The target is a Barstar family protein from a Chloroflexaceae bacterium, possibly a single domain of it. The site is a mostly helical surface with an adjoining loop, and the binder is a 122-residue nanobody.

Target sequence: MEVAQSLHMHLAILEGQHIRNKNELLHAIAQEYAFPEIPYPNWDGTQDWLSDISWLDYSGFLLLYTDIYYLFDEAPVDFAVLLDVLSDSTAYRAQRNIPFHVLLGPVVPEMARFIRTLRAAEHVQW

Starting nanobody: QVQLVESGGGLVQAGGSLRLSCAASGLTFSRYVVGWFRQAPGKEREFVAAITRGGFTFYADSVKGRFTISRDNSKNTQYLQMNSLKPEDTAVYYCAAYDPNSSPYDSSSWYWGQGTQVTVSS

The two are predicted to dock like this:
Amino acid sequence: MEVAQSLHMHLAILEGQHIRNKNELLHAIAQEYAFPEIPYPNWDGTQDWLSDISWLDYSGFLLLYTDIYYLFDEAPVDFAVLLDVLSDSTAYRAQRNIPFHVLLGPVVPEMARFIRTLRAAEHVQW
Amino acid sequence: QVQLVESGGGLVQAGGSLRLSCAASGLTFSRYVVGWFRQAPGKEREFVAAITRGGFTFYADSVKGRFTISRDNSKNTQYLQMNSLKPEDTAVYYCAAYDPNSSPYDSSSWYWGQGTQVTVSS
């Protein structure tokens, strides 16, 4: 039996101008990925949910994080932890043939529109 | 009973070097983001350097190229190599470990050492 697979990408957008601390970041991630439970998010819980992600039935995942320096300036350590978590998610998904791509950008105005038209962004770019 | 103990501080001439060490007990550094902060008299505590669980290193602009953070997980110890020291580097330096399980609602996400004084004379 051969199942026809439609190309179906999940797009998550983190608007960096609204993310200045760990609390705002973790809630935004939970919201964009529709985490089943988000009462007290932390990094290990967020990483576990991103590794599971089974409630989202997509052929791949694309994360756009615009204007990252709002977080970087206020919470540089949490930004560094985010890089760890996203790197692990990308590597984990690559092994399962369900791509997880991340784009990090300082340029905001047209970036969200630009990403909504992309189908094949491959790797985290800075 | 988490304890972070800094050592290696002291008085050094401008242009000199120091290596700070921080040994941990009650937690395993390999499970944490670990780093260094500093506080000069009359100023707020500021970020200096960090190294993540995955090995990503991160530095304040004021110390890039002069300071190097590293970690030896087998000894549960982290280090800050400080080269080309300047009088503006004079501060109390704090070892820090960031708990990835802390809630964003926690008022404290960090474990702190007691600090070690670094004084750079001109």
């Amino acid at each position: 039996m051969e199942v026809a697979q439609s190309l179906h990408m999940h797009l998550a957008i983190l608007e960096g101008q609204h993310i200045r601390n760990k609390n705002e970041l973790l809630h935004a991630i939970a919201q964009e990925y529709a985490f089943p439970e988000i009462p007290y998010p932390n990094w290990d819980g967020t990483q576990d949910w991103l590794s599971d992600i089974s409630w989202l039935d997509y052929s791949g995942f694309l994360l756009l994080y615009t204007d990252i320096y709002y977080l970087f300036d206020e919470a540089p350590v949490d930004f560094a932890v985010l890089l760890d978590v996203l790197s692990d998610s990308t590597a984990y998904r690559a092994q399962r043939n369900i791509p997880f791509h991340v784009l990090l950008g300082p340029v905001v105005p047209e970036m969200a529109r630009f990403i909504r038209t992309l189908r094949a962004a491959e790797h985290v770019q800075w | 009973q988490v304890q972070l103990v800094e050592s290696g501080g002291g008085l050094v001439q401008a242009g000199g070097s120091l290596r700070l060490s921080c040994a941990a007990s009650g937690l395993t550094f390999s499970r944490y983001v670990v780093g260094w902060f500093r506080q000069a008299p009359g100023k707020e505590r500021e970020f200096v350097a960090a190294i993540t669980r995955g090995g990503f290193t991160f530095y304040a602009d004021s110390v890039k190229g002069r300071f190097t953070i590293s970690r030896d997980n087998s000894k549960n110890t982290q280090y800050l190599q400080m080269n080309s020291l300047k009088p503006e580097d004079t501060a109390v330096y704090y070892c820090a470990a960031y708990d990835p399980n802390s809630s964003p609602y926690d008022s404290s996400s960090w474990y702190w050492g007691q600090g070690t004084q670094v004084t750079v004379s001109s």

Residues are numbered sequentially along each chain, not by an antibody scheme. At the start, the nanobody's CDR2 loop lies against target A80, L83 and D84, while CDR3 reaches from target V77 toward K22 and D44. All structures and changes in binding described here are computed predictions, not measurements. Each candidate is made from and compared with the current lead, the best design so far.

## Candidate 1: F58L

Q: Binder F58, in CDR2, only grazes target F72 and P76. Is F58L a predicted upgrade?

A: Yes, an upgrade, and it becomes the current lead. L58 settles against target F72, P76 and F114, and binder F56 gains contact with target T117. A branched aliphatic side chain probably fits this hydrophobic patch better than a flat ring.

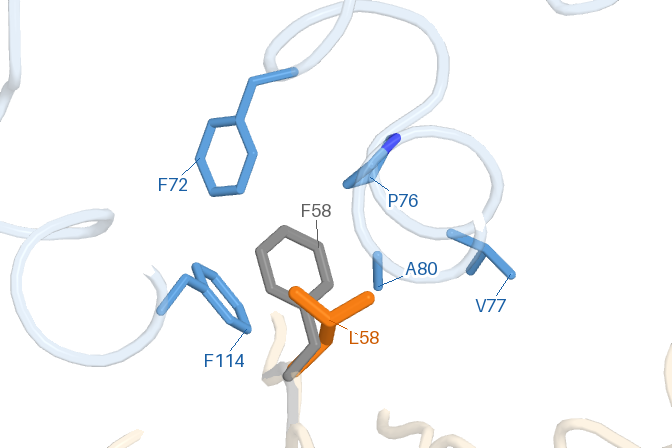
F58L near target F72, P76 and F114, with the old binder laid onto the new pose, the old side chain gray, the new one orange and target residues blue. Throughout, dashed lines are the polar contacts of just the one model drawn; the text goes by what most predictions agree on, which may be fewer bonds.

## Candidate 2: L58I

Q: Binder L58 now rests on target F72, P76 and F114. In your opinion, does L58I push predicted affinity up or down?

A: Neither direction, it seems, so leucine stays. I58 keeps target F72 and P76 and trades F114 for A80. The patch appears to accept either aliphatic shape.

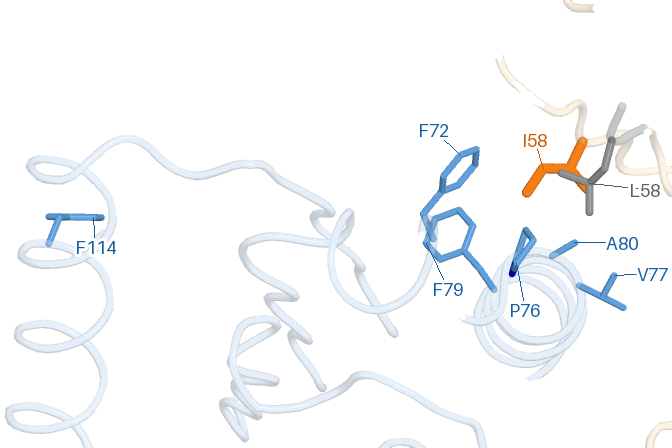
L58I with target F72, P76, A80 and F114.

## Candidate 3: P100L

Q: Binder P100, in CDR3, lies against target W43, and their backbones share a hydrogen bond. Consider P100L. Does it raise, lower or preserve modelled binding?

A: It lowers it. L100 keeps the W43 contacts, adds a backbone hydrogen bond with target D44 and reaches V81, while binder F56 loses target D84. These contacts do not readily explain the decline.

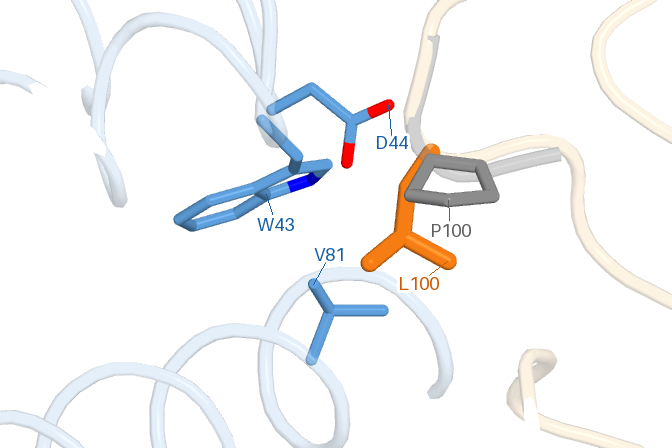
P100L with target W43, D44 and V81.

## Candidate 4: F56Y+Y105L

Q: Binder F56, in CDR2, touches target L83, D84, F114 and T117, while binder Y105, in CDR3, leans on target Y40. Is F56Y+Y105L something I'd regret ordering?

A: Probably; predicted binding gets worse. The nanobody shifts, and Y56 retains only target L83, though L105 still meets Y40. An added hydroxyl may suit the largely nonpolar surroundings of position 56 poorly, but neither substitution is tested alone.

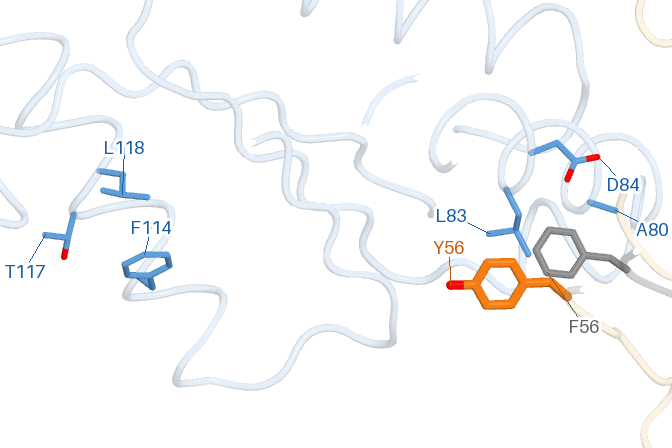
F56Y with target L83, D84, F114 and T117.

## Candidate 5: N101K

Q: Binder N101, in CDR3, sits against target D44 and hydrogen-bonds to it. Can the N101K variant out-bind the current lead in the model?

A: No, it falls short. K101 still touches D44, but the hydrogen bond goes, no salt bridge replaces it, and the binder moves. An opposite charge evidently needs suitable geometry to help.

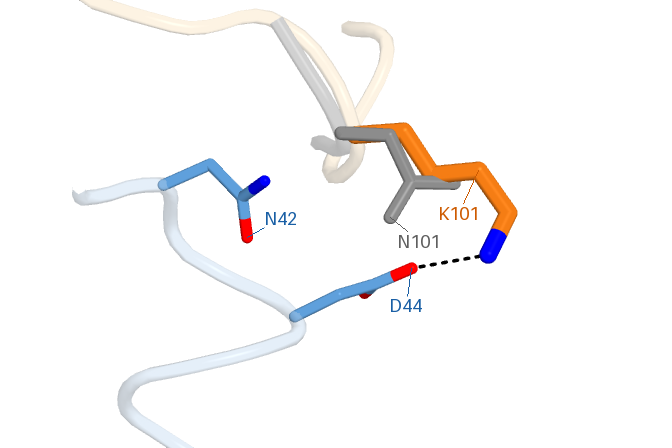
N101K with target N42 and D44.

## Candidate 6: G54L+S102R

Q: Binder G54 in CDR2 and S102 in CDR3 make backbone hydrogen bonds to target D84 and K22, respectively. Does G54L+S102R give better predicted affinity than the current lead has?

A: No, poorer affinity. L54 keeps its bond and adds packing against D84, but R102 finds no lasting partner and the binder repositions. Losing the K22 bond may contribute, though either substitution could be responsible.

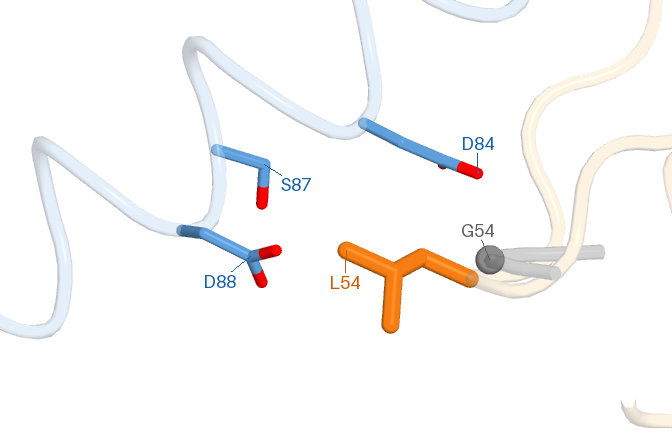
G54L with target D84, S87 and D88.

## Candidate 7: Y98F

Q: Binder Y98, in CDR3, hydrogen-bonds to target K22 and D78 and nestles against V77, D78 and V81. Is Y98F a predicted upgrade?

A: No, a large downgrade, and the binder can no longer be placed reliably. Phenylalanine lacks only the hydroxyl, which suggests that this group's hydrogen bonds anchor the loop.

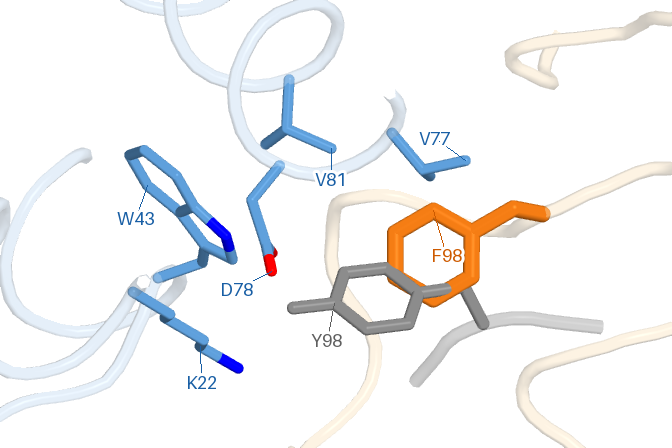
Y98F with target K22, V77, D78 and V81.

## Candidate 8: Y98H+P104T

Q: Binder Y98 links target K22 and D78, and farther along CDR3, P104 touches target N23. Would you say Y98H+P104T moves computed affinity up or down?

A: Down. In an altered pose, H98 merely brushes target V77 and T104 has no stable contact. Histidine is probably too short to stand in for tyrosine, although the pairing leaves each substitution's share uncertain.

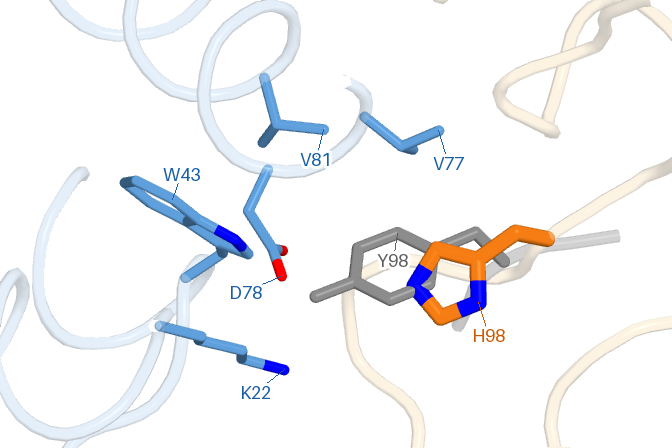
Y98H with target K22, V77, D78 and V81.

## Candidate 9: T52L

Q: Binder T52, in CDR2, fits against target A80 and D84 and hydrogen-bonds to D84. Consider T52L. Does it raise, lower or preserve predicted binding?

A: It lowers it sharply, and no trustworthy complex emerges. Leucine removes the hydroxyl and puts nonpolar bulk beside a carboxylate, both plausible costs.

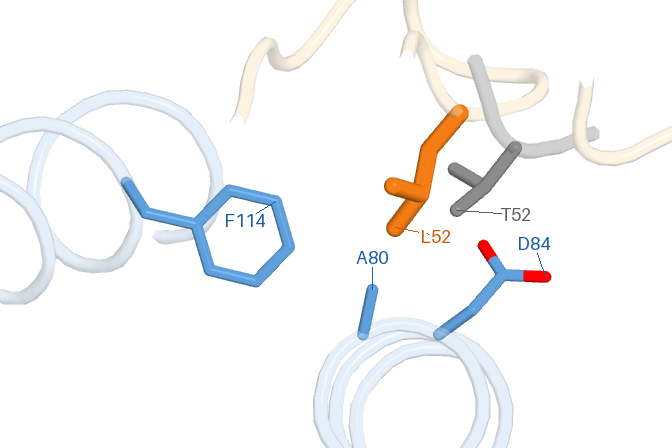
T52L with target A80, D84 and F114.

## Candidate 10: S102N

Q: Binder S102 hydrogen-bonds to target K22 through its backbone. Binding-wise, would I regret ordering S102N?

A: Probably; binding is expected to worsen. N102 keeps that bond, so the local contacts offer no explanation. Elsewhere the packing rearranges, with binder F56 losing target T117 and binder L58 exchanging target P76 for F79.

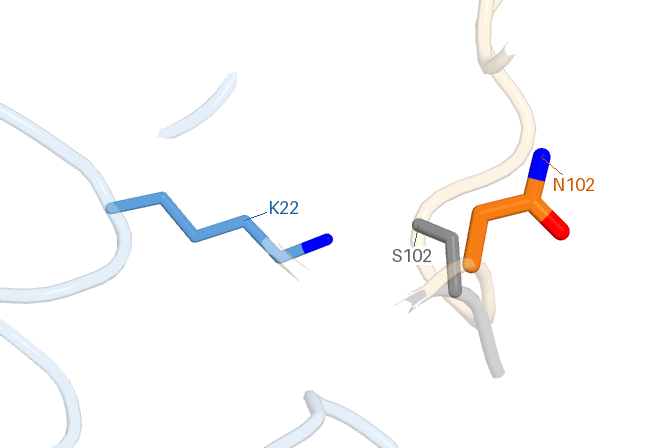
S102N with target K22.

## Candidate 11: T52V

Q: Binder T52 touches target A80 and offers its hydroxyl to D84. Is the T52V variant predicted to out-bind the current lead?

A: No, it falls far short. V52 still meets A80 and D84, but its side chain cannot hydrogen-bond, and binder R53 also loses its backbone bond to D84. Since valine is nearly threonine's shape, the missing hydroxyl is the likely cause.

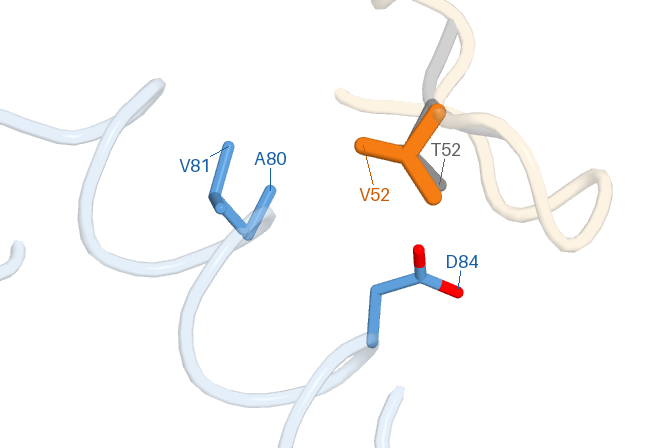
T52V with target A80, V81 and D84.

## Candidate 12: T52F

Q: T52F puts an aromatic ring where the binder's threonine meets target A80 and D84. Does it give better modelled affinity than the current lead has?

A: No, much poorer affinity, with no dependable placement on the target. The ring cannot supply the hydrogen bond to D84 and probably crowds the helix too.

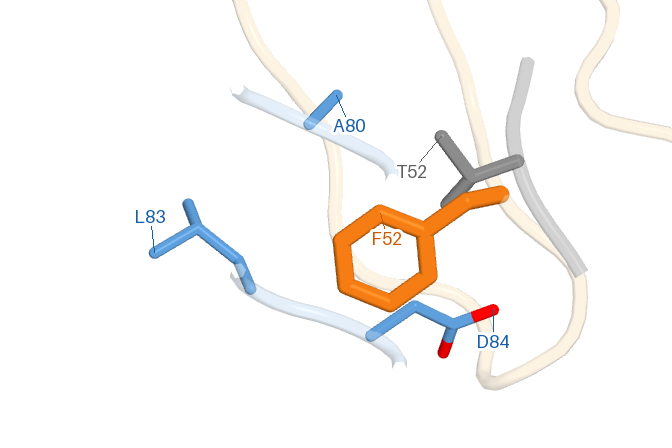
T52F with target A80, L83 and D84.

## Candidate 13: P104S

Q: Binder P104 rests against target N23. Is P104S a predicted upgrade?

A: No, more of a sidegrade, and proline stays. S104 makes no consistent contact with the target, so the packing on N23 seems to contribute little.

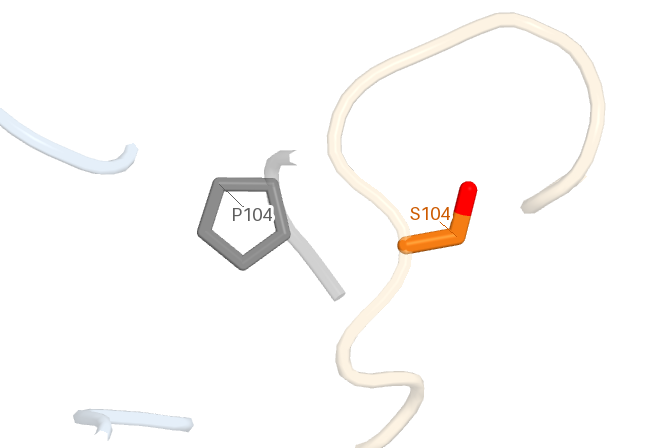
P104S, with the old binder laid onto the new pose and no target residue near enough to draw.

## Candidate 14: L58K

Q: Binder L58 sits among target F72, P76 and F114. What is your view: does L58K send predicted affinity up or down?

A: Far down, and the model finds no convincing way to seat the binder. Burying a charge is probably costly in a nonpolar patch that accepts leucine and isoleucine.

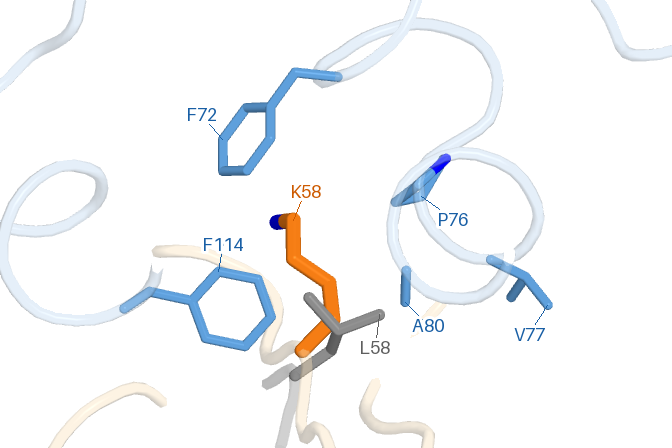
L58K with target F72, P76 and F114.

## Candidate 15: Y105V

Q: Binder Y105 lies against target Y40. Consider Y105V. Does it raise, lower or preserve computed binding?

A: It preserves it, and the current lead stands. V105 has no steady hold on the target, while binder P104 picks up target K22. Either the aromatic contact matters little or the new contact offsets its loss.

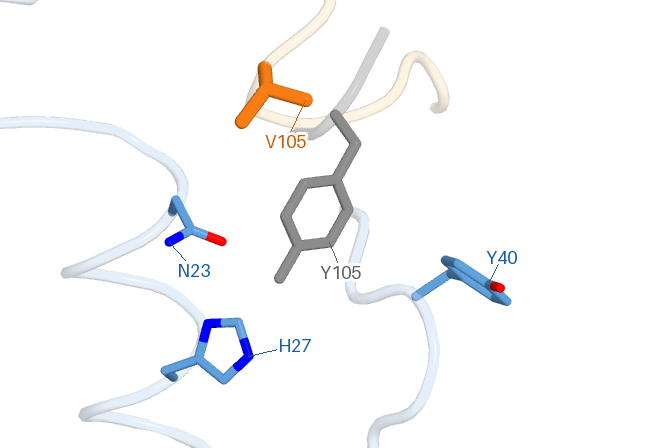
Y105V with target N23, H27 and Y40.

## Candidate 16: Y105S

Q: Y105S swaps the same binder ring, next to target Y40, for a small polar side chain. Is it an order I'd regret?

A: Not really; predicted binding is about unchanged, and tyrosine stays. Again the Y40 contact disappears and binder P104 reaches target K22. With valine and serine both tolerated, this position looks peripheral.

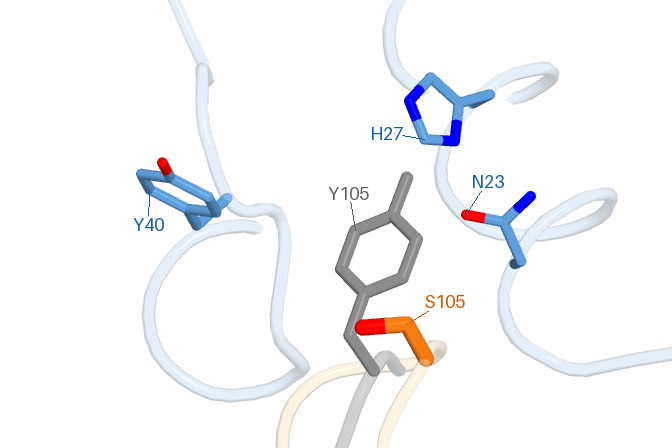
Y105S with target N23, H27 and Y40.

## Candidate 17: T52S

Q: Binder T52 presses on target A80 and D84, hydrogen-bonding to the latter. Can the T52S variant out-bind the current lead in the prediction?

A: Yes, by a wide margin, and it becomes the current lead. S52 keeps the hydrogen bond and the A80 contact but no longer presses on D84. Binder F47 gains target P76, binder L58 moves from P76 to target F79, and binder F56 loses target T117. Serine is the only replacement tried here that retains a hydroxyl, and shedding the methyl group may let CDR2 sit more comfortably on the helix.

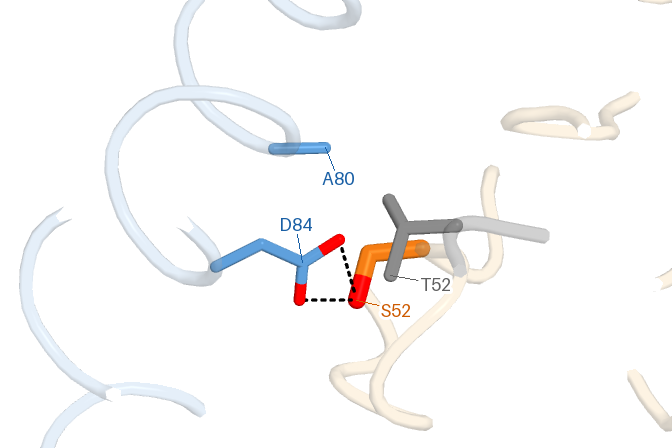
T52S with target A80 and D84.

## Candidate 18: G54N+P100R

Q: In the current lead, binder G54 makes a backbone hydrogen bond to target D84, and binder P100 touches target W43 and V81. Does G54N+P100R give better predicted affinity?

A: Yes, better affinity, and both substitutions are kept. N54 retains the backbone bond, lies against D84, and adds hydrogen bonds to the D84 backbone and to target S87 and D88. R100 still covers W43 and V81 while forming a salt bridge with target D44 and a hydrogen bond to Q47. Both side chains plausibly help by engaging polar groups that leucine could not, but their contributions cannot be separated.

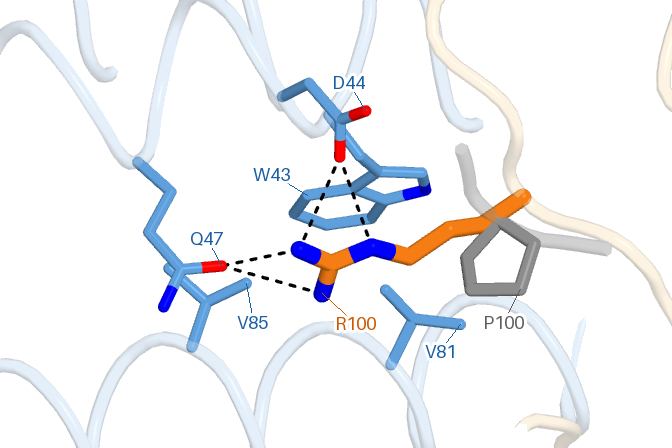
P100R with target W43, D44, Q47 and V81.

## What this target wants

The best design overall is candidate 18, which carries T52S+G54N+F58L+P100R and is predicted to bind far better than the starting nanobody, with a confidently modelled interface.

Final sequence: QVQLVESGGGLVQAGGSLRLSCAASGLTFSRYVVGWFRQAPGKEREFVAAISRNGFTLYADSVKGRFTISRDNSKNTQYLQMNSLKPEDTAVYYCAAYDRNSSPYDSSSWYWGQGTQVTVSS

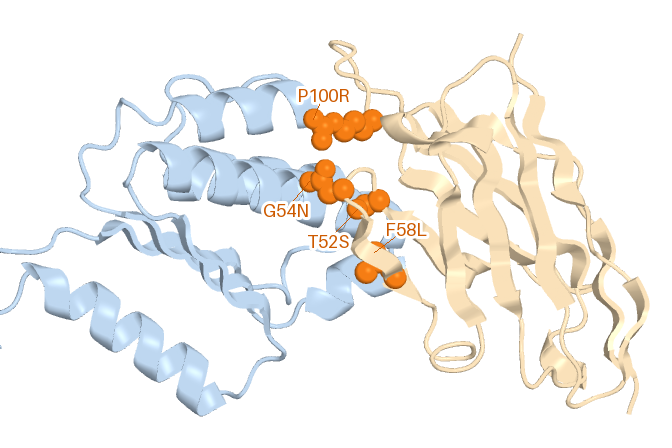
The whole final complex, with the target pale blue, the binder pale orange and side chains that differ from the start as orange spheres.

The predictions favor a binder that covers the hydrophobic surface around target F72, V77, A80 and V81 and hydrogen-bonds to the acidic residues beside it. The clearest preferences are for a small hydroxyl-bearing side chain at binder position 52, ideally serine, facing target D84, and for tyrosine at binder position 98, facing target D78. Binder position 58 does best with leucine or isoleucine. Binder V33, F37, F47 and W110 surround target V77, though none is varied here.

The predictions also favor binder N54 and R100 as a pair, reaching target S87 and D88 on one side and D44 and Q47 on the other. They support keeping binder N101, S102 and, less certainly, F56, whereas positions 104 and 105 tolerate the single substitutions tried. They argue against removing the hydroxyl at 52 or 98, adding bulk at 52, burying a charge at 58, or placing leucine at 100.